# Mutants of an antibody Fv modelled against a copper-binding protein

The target was a copper-binding protein from Burkholderiales, or possibly one domain of it.

Target sequence: MPSGNQRVVQALAAALASTSFYAVNAVAQEATASGEVRRIDAAAGKITIKHGAIADLELPAMTLVYHIDAALLADIKPGDKVKFTAKRENSQYVITKISK

Starting Fv, numbered sequentially along each chain: VH: QVQLVQSGAEVKKPGSSVKVSCKASGYIFTMNYLSWVRQAPGQGLEWIGGIIPSVDMTNYNAKFQGRVTITVDKSTTTAYMELSSLRSEDTAVYFCAREATLDNTNGLDVWGQGTTVTVSS VL: DIQMTQSPSSLSASVGDRVTITCKASQSISSDLAWYQQKPGKAPKFLIYAASNLASGVPDRFSGSGSGTDFTLTISSLQPEDFATYFCQQYDYPSFTFGQGTKLEIK

The predicted pose of the binder on its target:
Amino acid sequence: MPSGNQRVVQALAAALASTSFYAVNAVAQEATASGEVRRIDAAAGKITIKHGAIADLELPAMTLVYHIDAALLADIKPGDKVKFTAKRENSQYVITKISK
Amino acid sequence: QVQLVQSGAEVKKPGSSVKVSCKASGYIFTMNYLSWVRQAPGQGLEWIGGIIPSVDMTNYNAKFQGRVTITVDKSTTTAYMELSSLRSEDTAVYFCAREATLDNTNGLDVWGQGTTVTVSS
Amino acid sequence: DIQMTQSPSSLSASVGDRVTITCKASQSISSDLAWYQQKPGKAPKFLIYAASNLASGVPDRFSGSGSGTDFTLTISSLQPEDFATYFCQQYDYPSFTFGQGTKLEIK
Repeated sequence: MPSGNQRVVQALAAALASTSFYAVNAVAQEATASGEVRRIDAAAGKITIKHGAIADLELPAMTLVYHIDAALLADIKPGDKVKFTAKRENSQYVITKISK
Repeated sequence: QVQLVQSGAEVKKPGSSVKVSCKASGYIFTMNYLSWVRQAPGQGLEWIGGIIPSVDMTNYNAKFQGRVTITVDKSTTTAYMELSSLRSEDTAVYFCAREATLDNTNGLDVWGQGTTVTVSS
Repeated sequence: DIQMTQSPSSLSASVGDRVTITCKASQSISSDLAWYQQKPGKAPKFLIYAASNLASGVPDRFSGSGSGTDFTLTISSLQPEDFATYFCQQYDYPSFTFGQGTKLEIK
């Protein structure tokens, strides 16, 4: 048996070190940030945002192209200052929420 | 103080590959995007691609997509750019450059000294 | 891609002259424009960011202006060390692109 405790969660593990059970999975790679919309490509499901550093996503201050469901873009246009929630998924950054 | 030091000049044959290194010092390597830019003789500057070192995420100019690979080694604070299937028109000086991270600042504020790559038969 | 077009391609001037170099983007880049100075055999040197802000250590005879598609670099009183090639660069959208350069020569 390993002597050290692992805080790695498989969804089915139920241990009293439950902090690994609750939160460790994909949620730890999600963050909310602010930025300015630079470009939108709705057909490609992409939005370009200029933002400061986002520590929880390990991103420096930069302008980055995010993947986004086109349905979230209905009221968003270039020049808008936005608050957005993004996660890292398979070497891409995906916006899951966005608002002015 | 902040420095990017590149590997030495390379002479390559068409069809081969070249891998250029860029050693960073004087700053926290993972806090800045790093780009590669080239300049053919007598020509302007051309962005090849860049990398977010903290997460190993790359973005490439479509012109080079499929032929270029940018990587980092965080333990040595070194970036690499590998260009494959070399042609004579790939003859250029290759620069690494750091993106500034100050508020509302972008732009390549620190440049390596350049690495001359010559592709000839 | 966003094309960046500089004018003029080359320029002759004397020490003490006021020099103006323009850069035009094929579409709006807001103020996401940098200027670089390059001397033969050297790496480019960061001059201006966000269209108008001087980089650290750059003399205040250099200035930048513009937004949208039209941008200007001005050297108010040319010095011997200013003879170089100048490049603009947009960083609003990848692929990031540079102007073709303006060679500033001593006359």

All structures and binding outcomes described here were computed, and none was measured.

## Mutant H:Phe57

Phenylalanine in place of H:Met57 gave a predicted gain over the starting design. (H: and L: mark the binder's heavy and light chains; target residues have no prefix.) In CDR-H2, methionine had rested against Ser91 and Tyr93, whereas phenylalanine met Leu64, Arg88 and Tyr93. A flat, rigid ring probably covered these strand residues better than a flexible chain. Elsewhere, L:Asp92 gained a backbone hydrogen bond to Arg39, while L:Ser30 lost its bond to Arg38. This mutant became the working design.

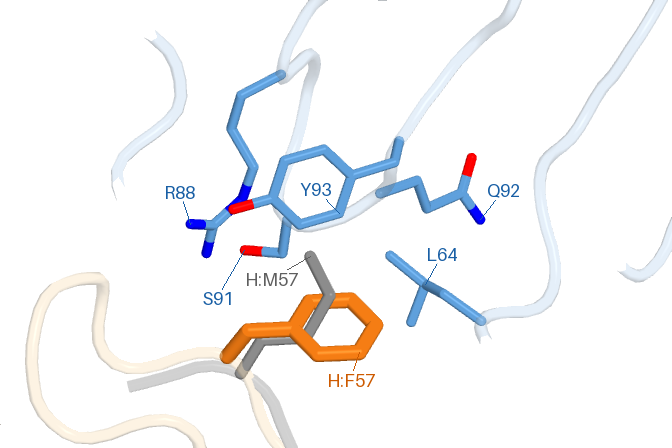
Phenylalanine (new side chain, orange) in place of H:Met57 (old side chain, gray), with target residues including Leu64, Arg88 and Tyr93 in blue. Here and below, any dashes link polar atoms that lie close in one sampled model; the text counts only contacts that most of the models share.

## Mutant H:Gln106

Glutamine in place of H:Asn106 left predicted binding about the same. This CDR-H3 asparagine had only grazed Lys50, and the longer amide hydrogen-bonded to Lys50 and Thr63. The new bonds may have merely repaid the cost of removing water from polar groups. The mutation was not kept.

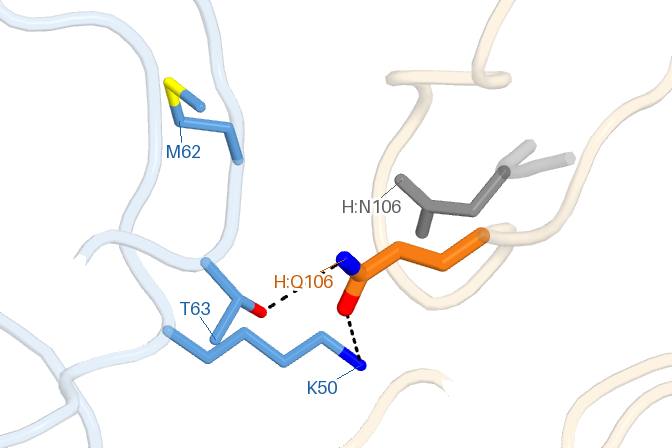
Glutamine in place of H:Asn106, with Lys50, Met62 and Thr63.

## Mutant H:Trp31, H:Asn57, L:Gln32

Tryptophan in place of H:Met31, asparagine in place of H:Phe57 and glutamine in place of L:Asp32 caused a large predicted loss and were discarded. The complex could not be modelled reliably, so its contacts were unknown. The mutations added bulk near Pro60 and removed both the ring against Tyr93 and the charge paired with Lys50; any of these changes could have contributed.

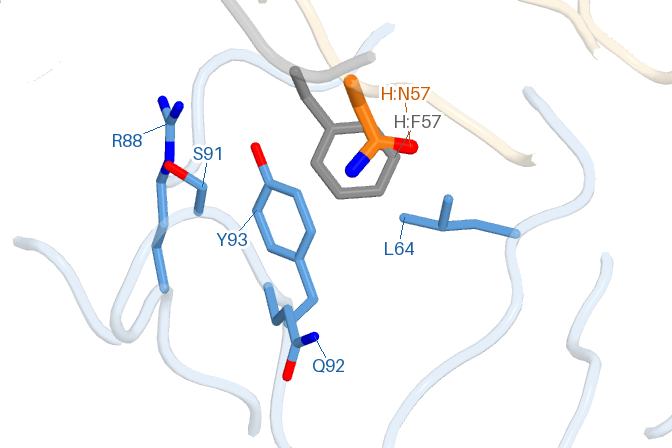
Asparagine in place of H:Phe57, with Leu64, Arg88 and Tyr93.

## Mutant H:Trp101, L:Ser92, L:Glu93

With tryptophan in place of H:Thr101, serine in place of L:Asp92 and glutamate in place of L:Tyr93, the predicted loss was large. Tryptophan made fuller contact with Ala61, but in CDR-L3 serine gave up the salt bridges to Arg38 and Arg39. Glutamate paired with Arg39 while losing tyrosine's contact with Val65. The new interactions apparently could not replace the old, and the working design was unchanged.

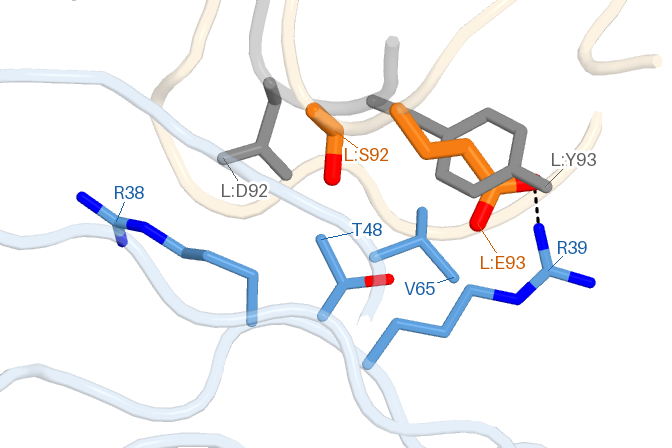
Serine in place of L:Asp92 and glutamate in place of L:Tyr93, with Arg38, Arg39, Thr48 and Val65.

## Mutant L:Ile96

Isoleucine in place of L:Phe96 produced a predicted loss. Neither residue touched the target consistently, so the effect was probably indirect. The ring may have supported the shape of CDR-L3, where L:Asp92 now lost its backbone hydrogen bond to Arg39. Phenylalanine was retained.

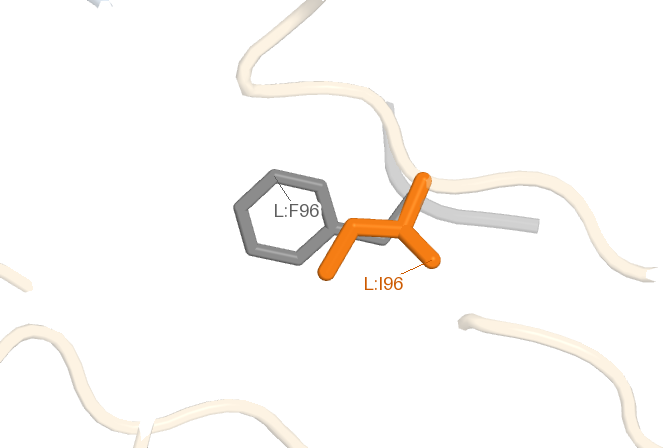
Isoleucine in place of L:Phe96, with no target residue near enough to draw.

## Mutant H:Asn55, L:Glu27, L:Leu94

Asparagine in place of H:Val55, glutamate in place of L:Gln27 and leucine in place of L:Pro94 led to a predicted loss and were not adopted. Asparagine added hydrogen bonds to Tyr93 and the backbone of Leu57 and Glu58, and glutamate turned a hydrogen bond with Arg39 into a salt bridge. However, leucine scarcely reached Val65, whereas proline had sat against Thr63 and Val65, and H:Phe57 parted from Leu64. Poorer packing may have outweighed the polar additions.

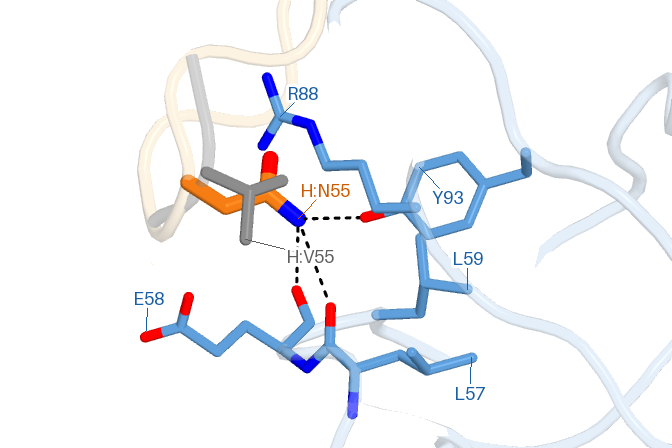
Asparagine in place of H:Val55, with Leu57, Glu58, Arg88 and Tyr93.

## Mutant H:Tyr57, L:His27, L:Val29

Combining tyrosine in place of H:Phe57, histidine in place of L:Gln27 and valine in place of L:Ile29 brought a predicted loss. Tyrosine kept phenylalanine's partners and added Ser91. In CDR-L1, neither new residue held a contact, and the hydrogen bonds from L:Gln27 and L:Ser28 to Arg39 disappeared. A looser hold on Arg39 was a plausible cause, although a cost from the tyrosine hydroxyl could not be excluded. The mutant was set aside.

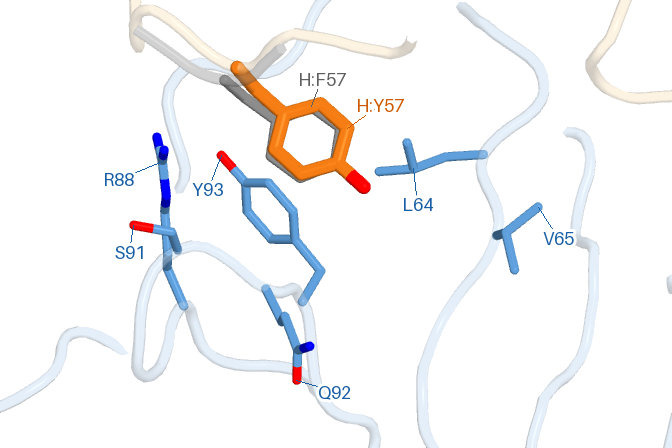
Tyrosine in place of H:Phe57, with Leu64, Arg88, Ser91 and Tyr93.

## Mutant L:Phe91

Phenylalanine in place of L:Tyr91 resulted in a predicted loss. Both rings only brushed Thr63, so direct contacts did not explain it. The hydroxyl may have helped position CDR-L3, since neighbouring L:Asp92 lost its backbone bond to Arg39. Tyrosine stayed.

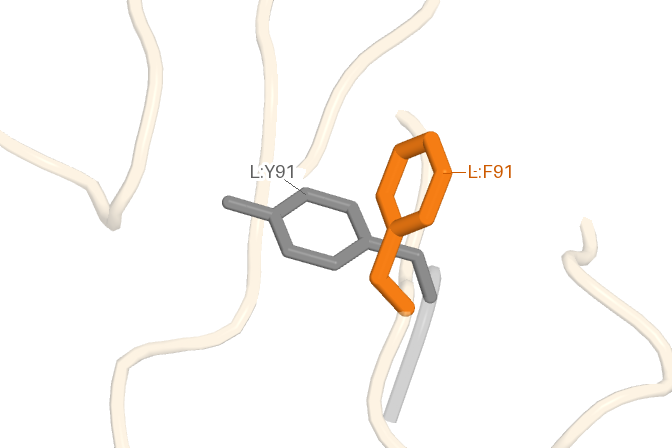
Phenylalanine in place of L:Tyr91, with no target residue close enough to show.

## Mutant H:Ser31, H:Ala107, L:Pro95

Serine in place of H:Met31, alanine in place of H:Gly107 and proline in place of L:Ser95 incurred a large predicted loss and were dropped. The first position remained at the fringe of Pro60, and the others had no lasting target contact before or after. Replacing glycine and introducing proline both restrict the backbone, so altered loop shapes were a possible explanation.

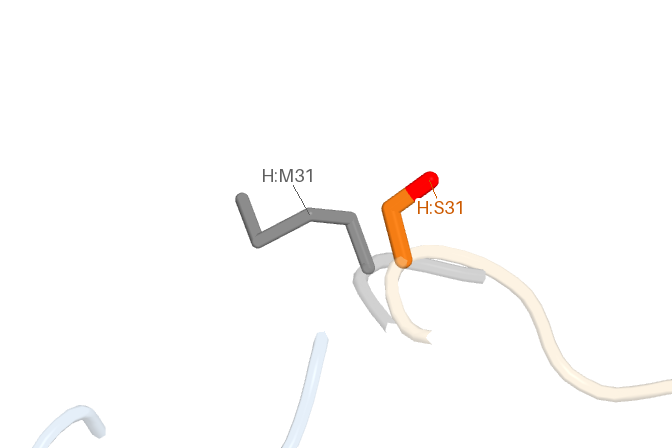
Serine in place of H:Met31, with no target residue within drawing range.

## Mutant H:Leu57, H:Asp101, H:Tyr104

For leucine in place of H:Phe57, aspartate in place of H:Thr101 and tyrosine in place of H:Asn104, a large loss was predicted. Leucine kept Tyr93 but no longer reached Leu64 or Arg88, and aspartate, like threonine, hardly met Ala61. Tyrosine made new contacts with Lys50, His51, Gly52 and Ala61, while L:Pro94 left Val65. The added CDR-H3 surface apparently did not compensate for packing lost elsewhere. None of the mutations was kept.

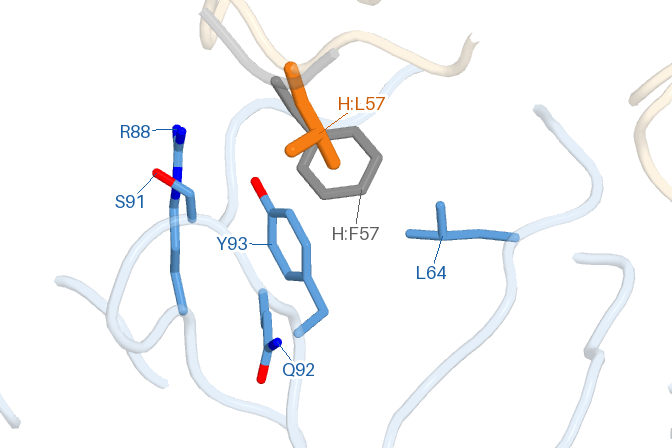
Leucine in place of H:Phe57, with Leu64, Arg88 and Tyr93.

## Mutant H:Met52

Methionine in place of H:Ile52 was enough for a large predicted loss. This CDR-H2 isoleucine had lain against Pro60 and Met62, and the mutant could not be placed on the target with confidence. Because both side chains are hydrophobic and similar in size, the branched shape probably mattered. Isoleucine was retained.

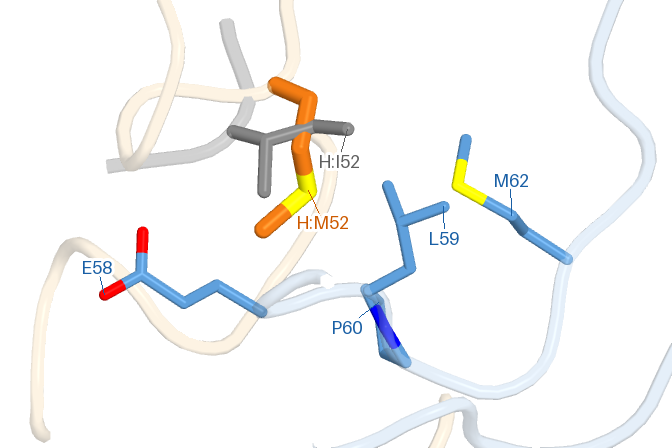
Methionine in place of H:Ile52, with Glu58, Leu59, Pro60 and Met62.

## Mutant H:Leu57, H:Asp101, L:Asp31

Leucine in place of H:Phe57, aspartate in place of H:Thr101 and aspartate in place of L:Ser31 yielded a predicted loss and were not carried forward. Leucine again touched only Tyr93, and H:Asp101 remained marginal to Ala61. L:Asp31 skimmed Lys50, where serine had made no stable contact, but formed no salt bridge. Reduced packing and unpaired charges could both have been costly.

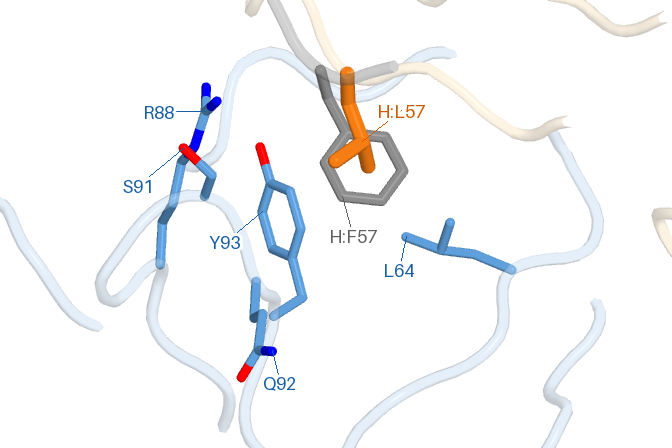
Leucine in place of H:Phe57, beside Leu64, Arg88 and Tyr93.

## Mutant H:His56, L:Arg29, L:Gln92

The mutant with histidine in place of H:Asp56, arginine in place of L:Ile29 and glutamine in place of L:Asp92 showed a large predicted loss and was discarded. No dependable model of the complex emerged. H:Asp56 had been near Arg88, and the light-chain positions near Arg38 and Arg39, with which L:Asp92 had formed salt bridges. Making the binder more positive beside these arginines was probably unfavourable.

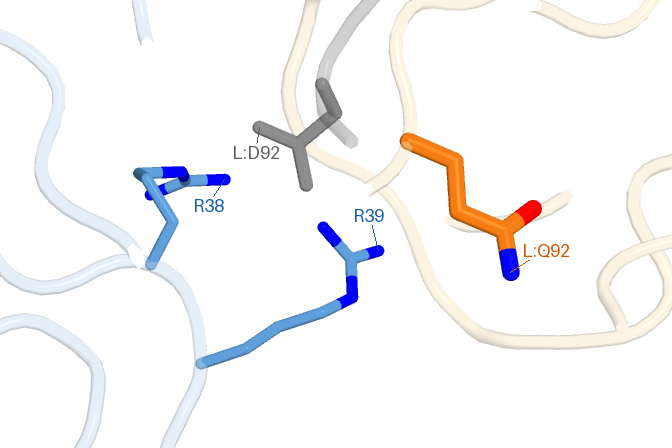
Glutamine in place of L:Asp92, with Arg38 and Arg39, the mutant overlaid on the working design's pose.

## Mutant H:Pro33

Proline in place of H:Tyr33 produced a predicted gain. In CDR-H1, tyrosine had contacted Met62, whereas proline lay against Pro60. The compact nonpolar ring may have fitted this target loop better or stiffened CDR-H1; the contacts did not settle which. The mutation joined H:Phe57 in the working design.

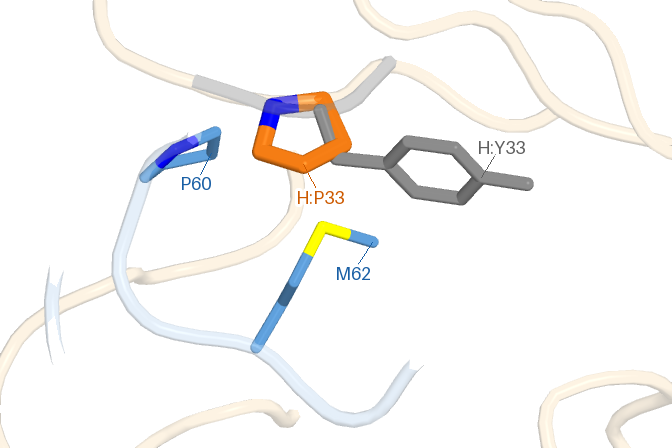
Proline in place of H:Tyr33, with Pro60 and Met62.

## Mutant L:Asp31, L:Lys52, L:Asn92

Aspartate in place of L:Ser31, lysine in place of L:Ser52 and asparagine in place of L:Asp92 together gave a predicted gain. The binder shifted on the target, and L:Asp31 formed a new salt bridge with Arg38. L:Asn92 lacked aspartate's salt bridges but hydrogen-bonded to the Arg38 backbone and to Arg39, against which it also packed. L:Lys52, like serine, made no persistent contact.

H:Asn104 now lay against Lys50, while L:Asp32 released Lys50, H:Pro33 left Pro60 and H:Phe57 left Leu64. Moving a negative charge to CDR-L1 while keeping hydrogen bonds from CDR-L3 may have suited the arginines, but no mutation could be credited alone. All three entered the working design.

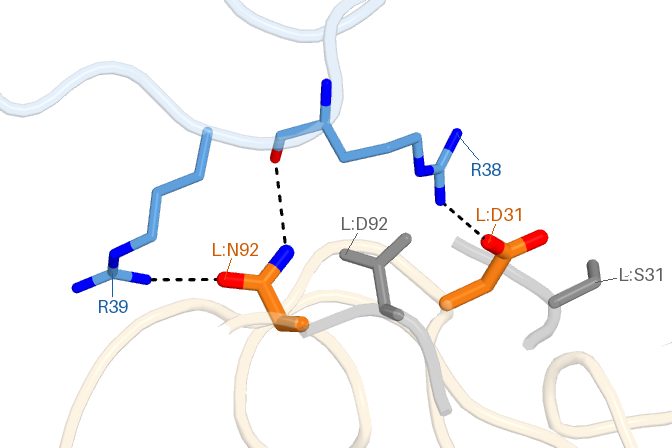
Asparagine in place of L:Asp92 and aspartate in place of L:Ser31, with Arg38 and Arg39.

## Mutant H:Asp104, L:Gly30, L:Arg92

Aspartate in place of H:Asn104, glycine in place of L:Ser30 and arginine in place of L:Asn92 caused a large predicted loss and were not kept. The binder moved again. Aspartate lost asparagine's packing and backbone bond with Lys50, and glycine lost serine's glancing contact with Arg38. L:Arg92 pressed a positive charge against Arg38. Repulsion may explain why CDR-L1 lost its hydrogen bonds to Arg39 and the salt bridge from L:Asp31 to Arg38.

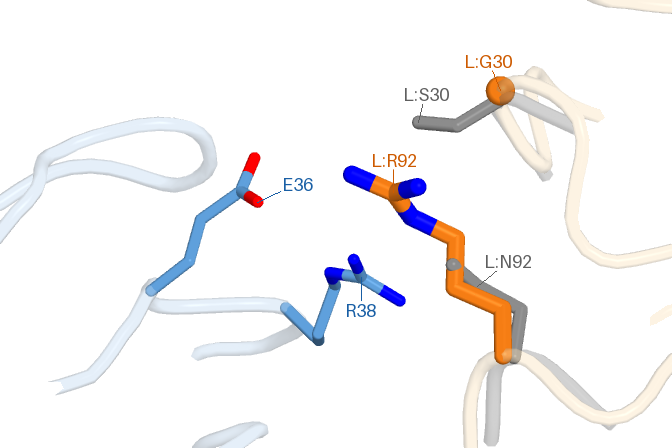
Arginine in place of L:Asn92 and glycine in place of L:Ser30, with Glu36 and Arg38, the previous binder overlaid on the new pose.

## The final design

The best design carried H:Pro33, H:Phe57, L:Asp31, L:Lys52 and L:Asn92. It showed a large predicted gain over the start, and its interface was modelled with confidence.

Final sequence: VH: QVQLVQSGAEVKKPGSSVKVSCKASGYIFTMNPLSWVRQAPGQGLEWIGGIIPSVDFTNYNAKFQGRVTITVDKSTTTAYMELSSLRSEDTAVYFCAREATLDNTNGLDVWGQGTTVTVSS VL: DIQMTQSPSSLSASVGDRVTITCKASQSISDDLAWYQQKPGKAPKFLIYAAKNLASGVPDRFSGSGSGTDFTLTISSLQPEDFATYFCQQYNYPSFTFGQGTKLEIK

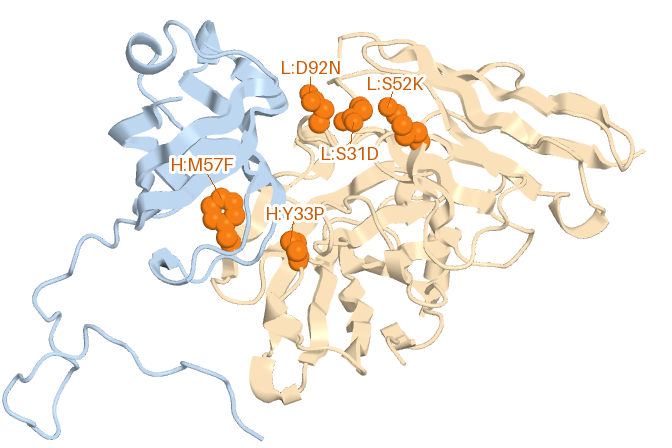
The final complex, with the target pale blue, the binder pale orange and side chains that differ from the start as orange spheres.

## What the predictions favoured

On the heavy chain, the predictions favoured nonpolar side chains of particular shapes: branched H:Ile52 against Leu59, Pro60 and Met62, compact H:Pro33 beside Met62, and aromatic H:Phe57 over Arg88, Ser91, Gln92 and Tyr93. Polar contacts flanked these, from H:Ser54 to the Glu58 backbone and from H:Asn104 and H:Asn106 to Lys50.

On the light chain, they favoured acids and neutral hydrogen-bonding groups around the target's adjacent arginines. L:Asp31 and L:Asp32 paired with Arg38, while L:Gln27, L:Ser28 and L:Asn92 held Arg39. The rings of L:Tyr93 and L:Pro94 covered Val65.

The predictions argued against methionine in place of H:Ile52, and against trimming L:Tyr91 or L:Phe96 despite their scant contact with the target. Less certainly, because the evidence came from combined mutations, they disfavoured positive charge near Arg38 and Arg39, nonaromatic replacements for H:Phe57, and polar contacts gained at the expense of packing.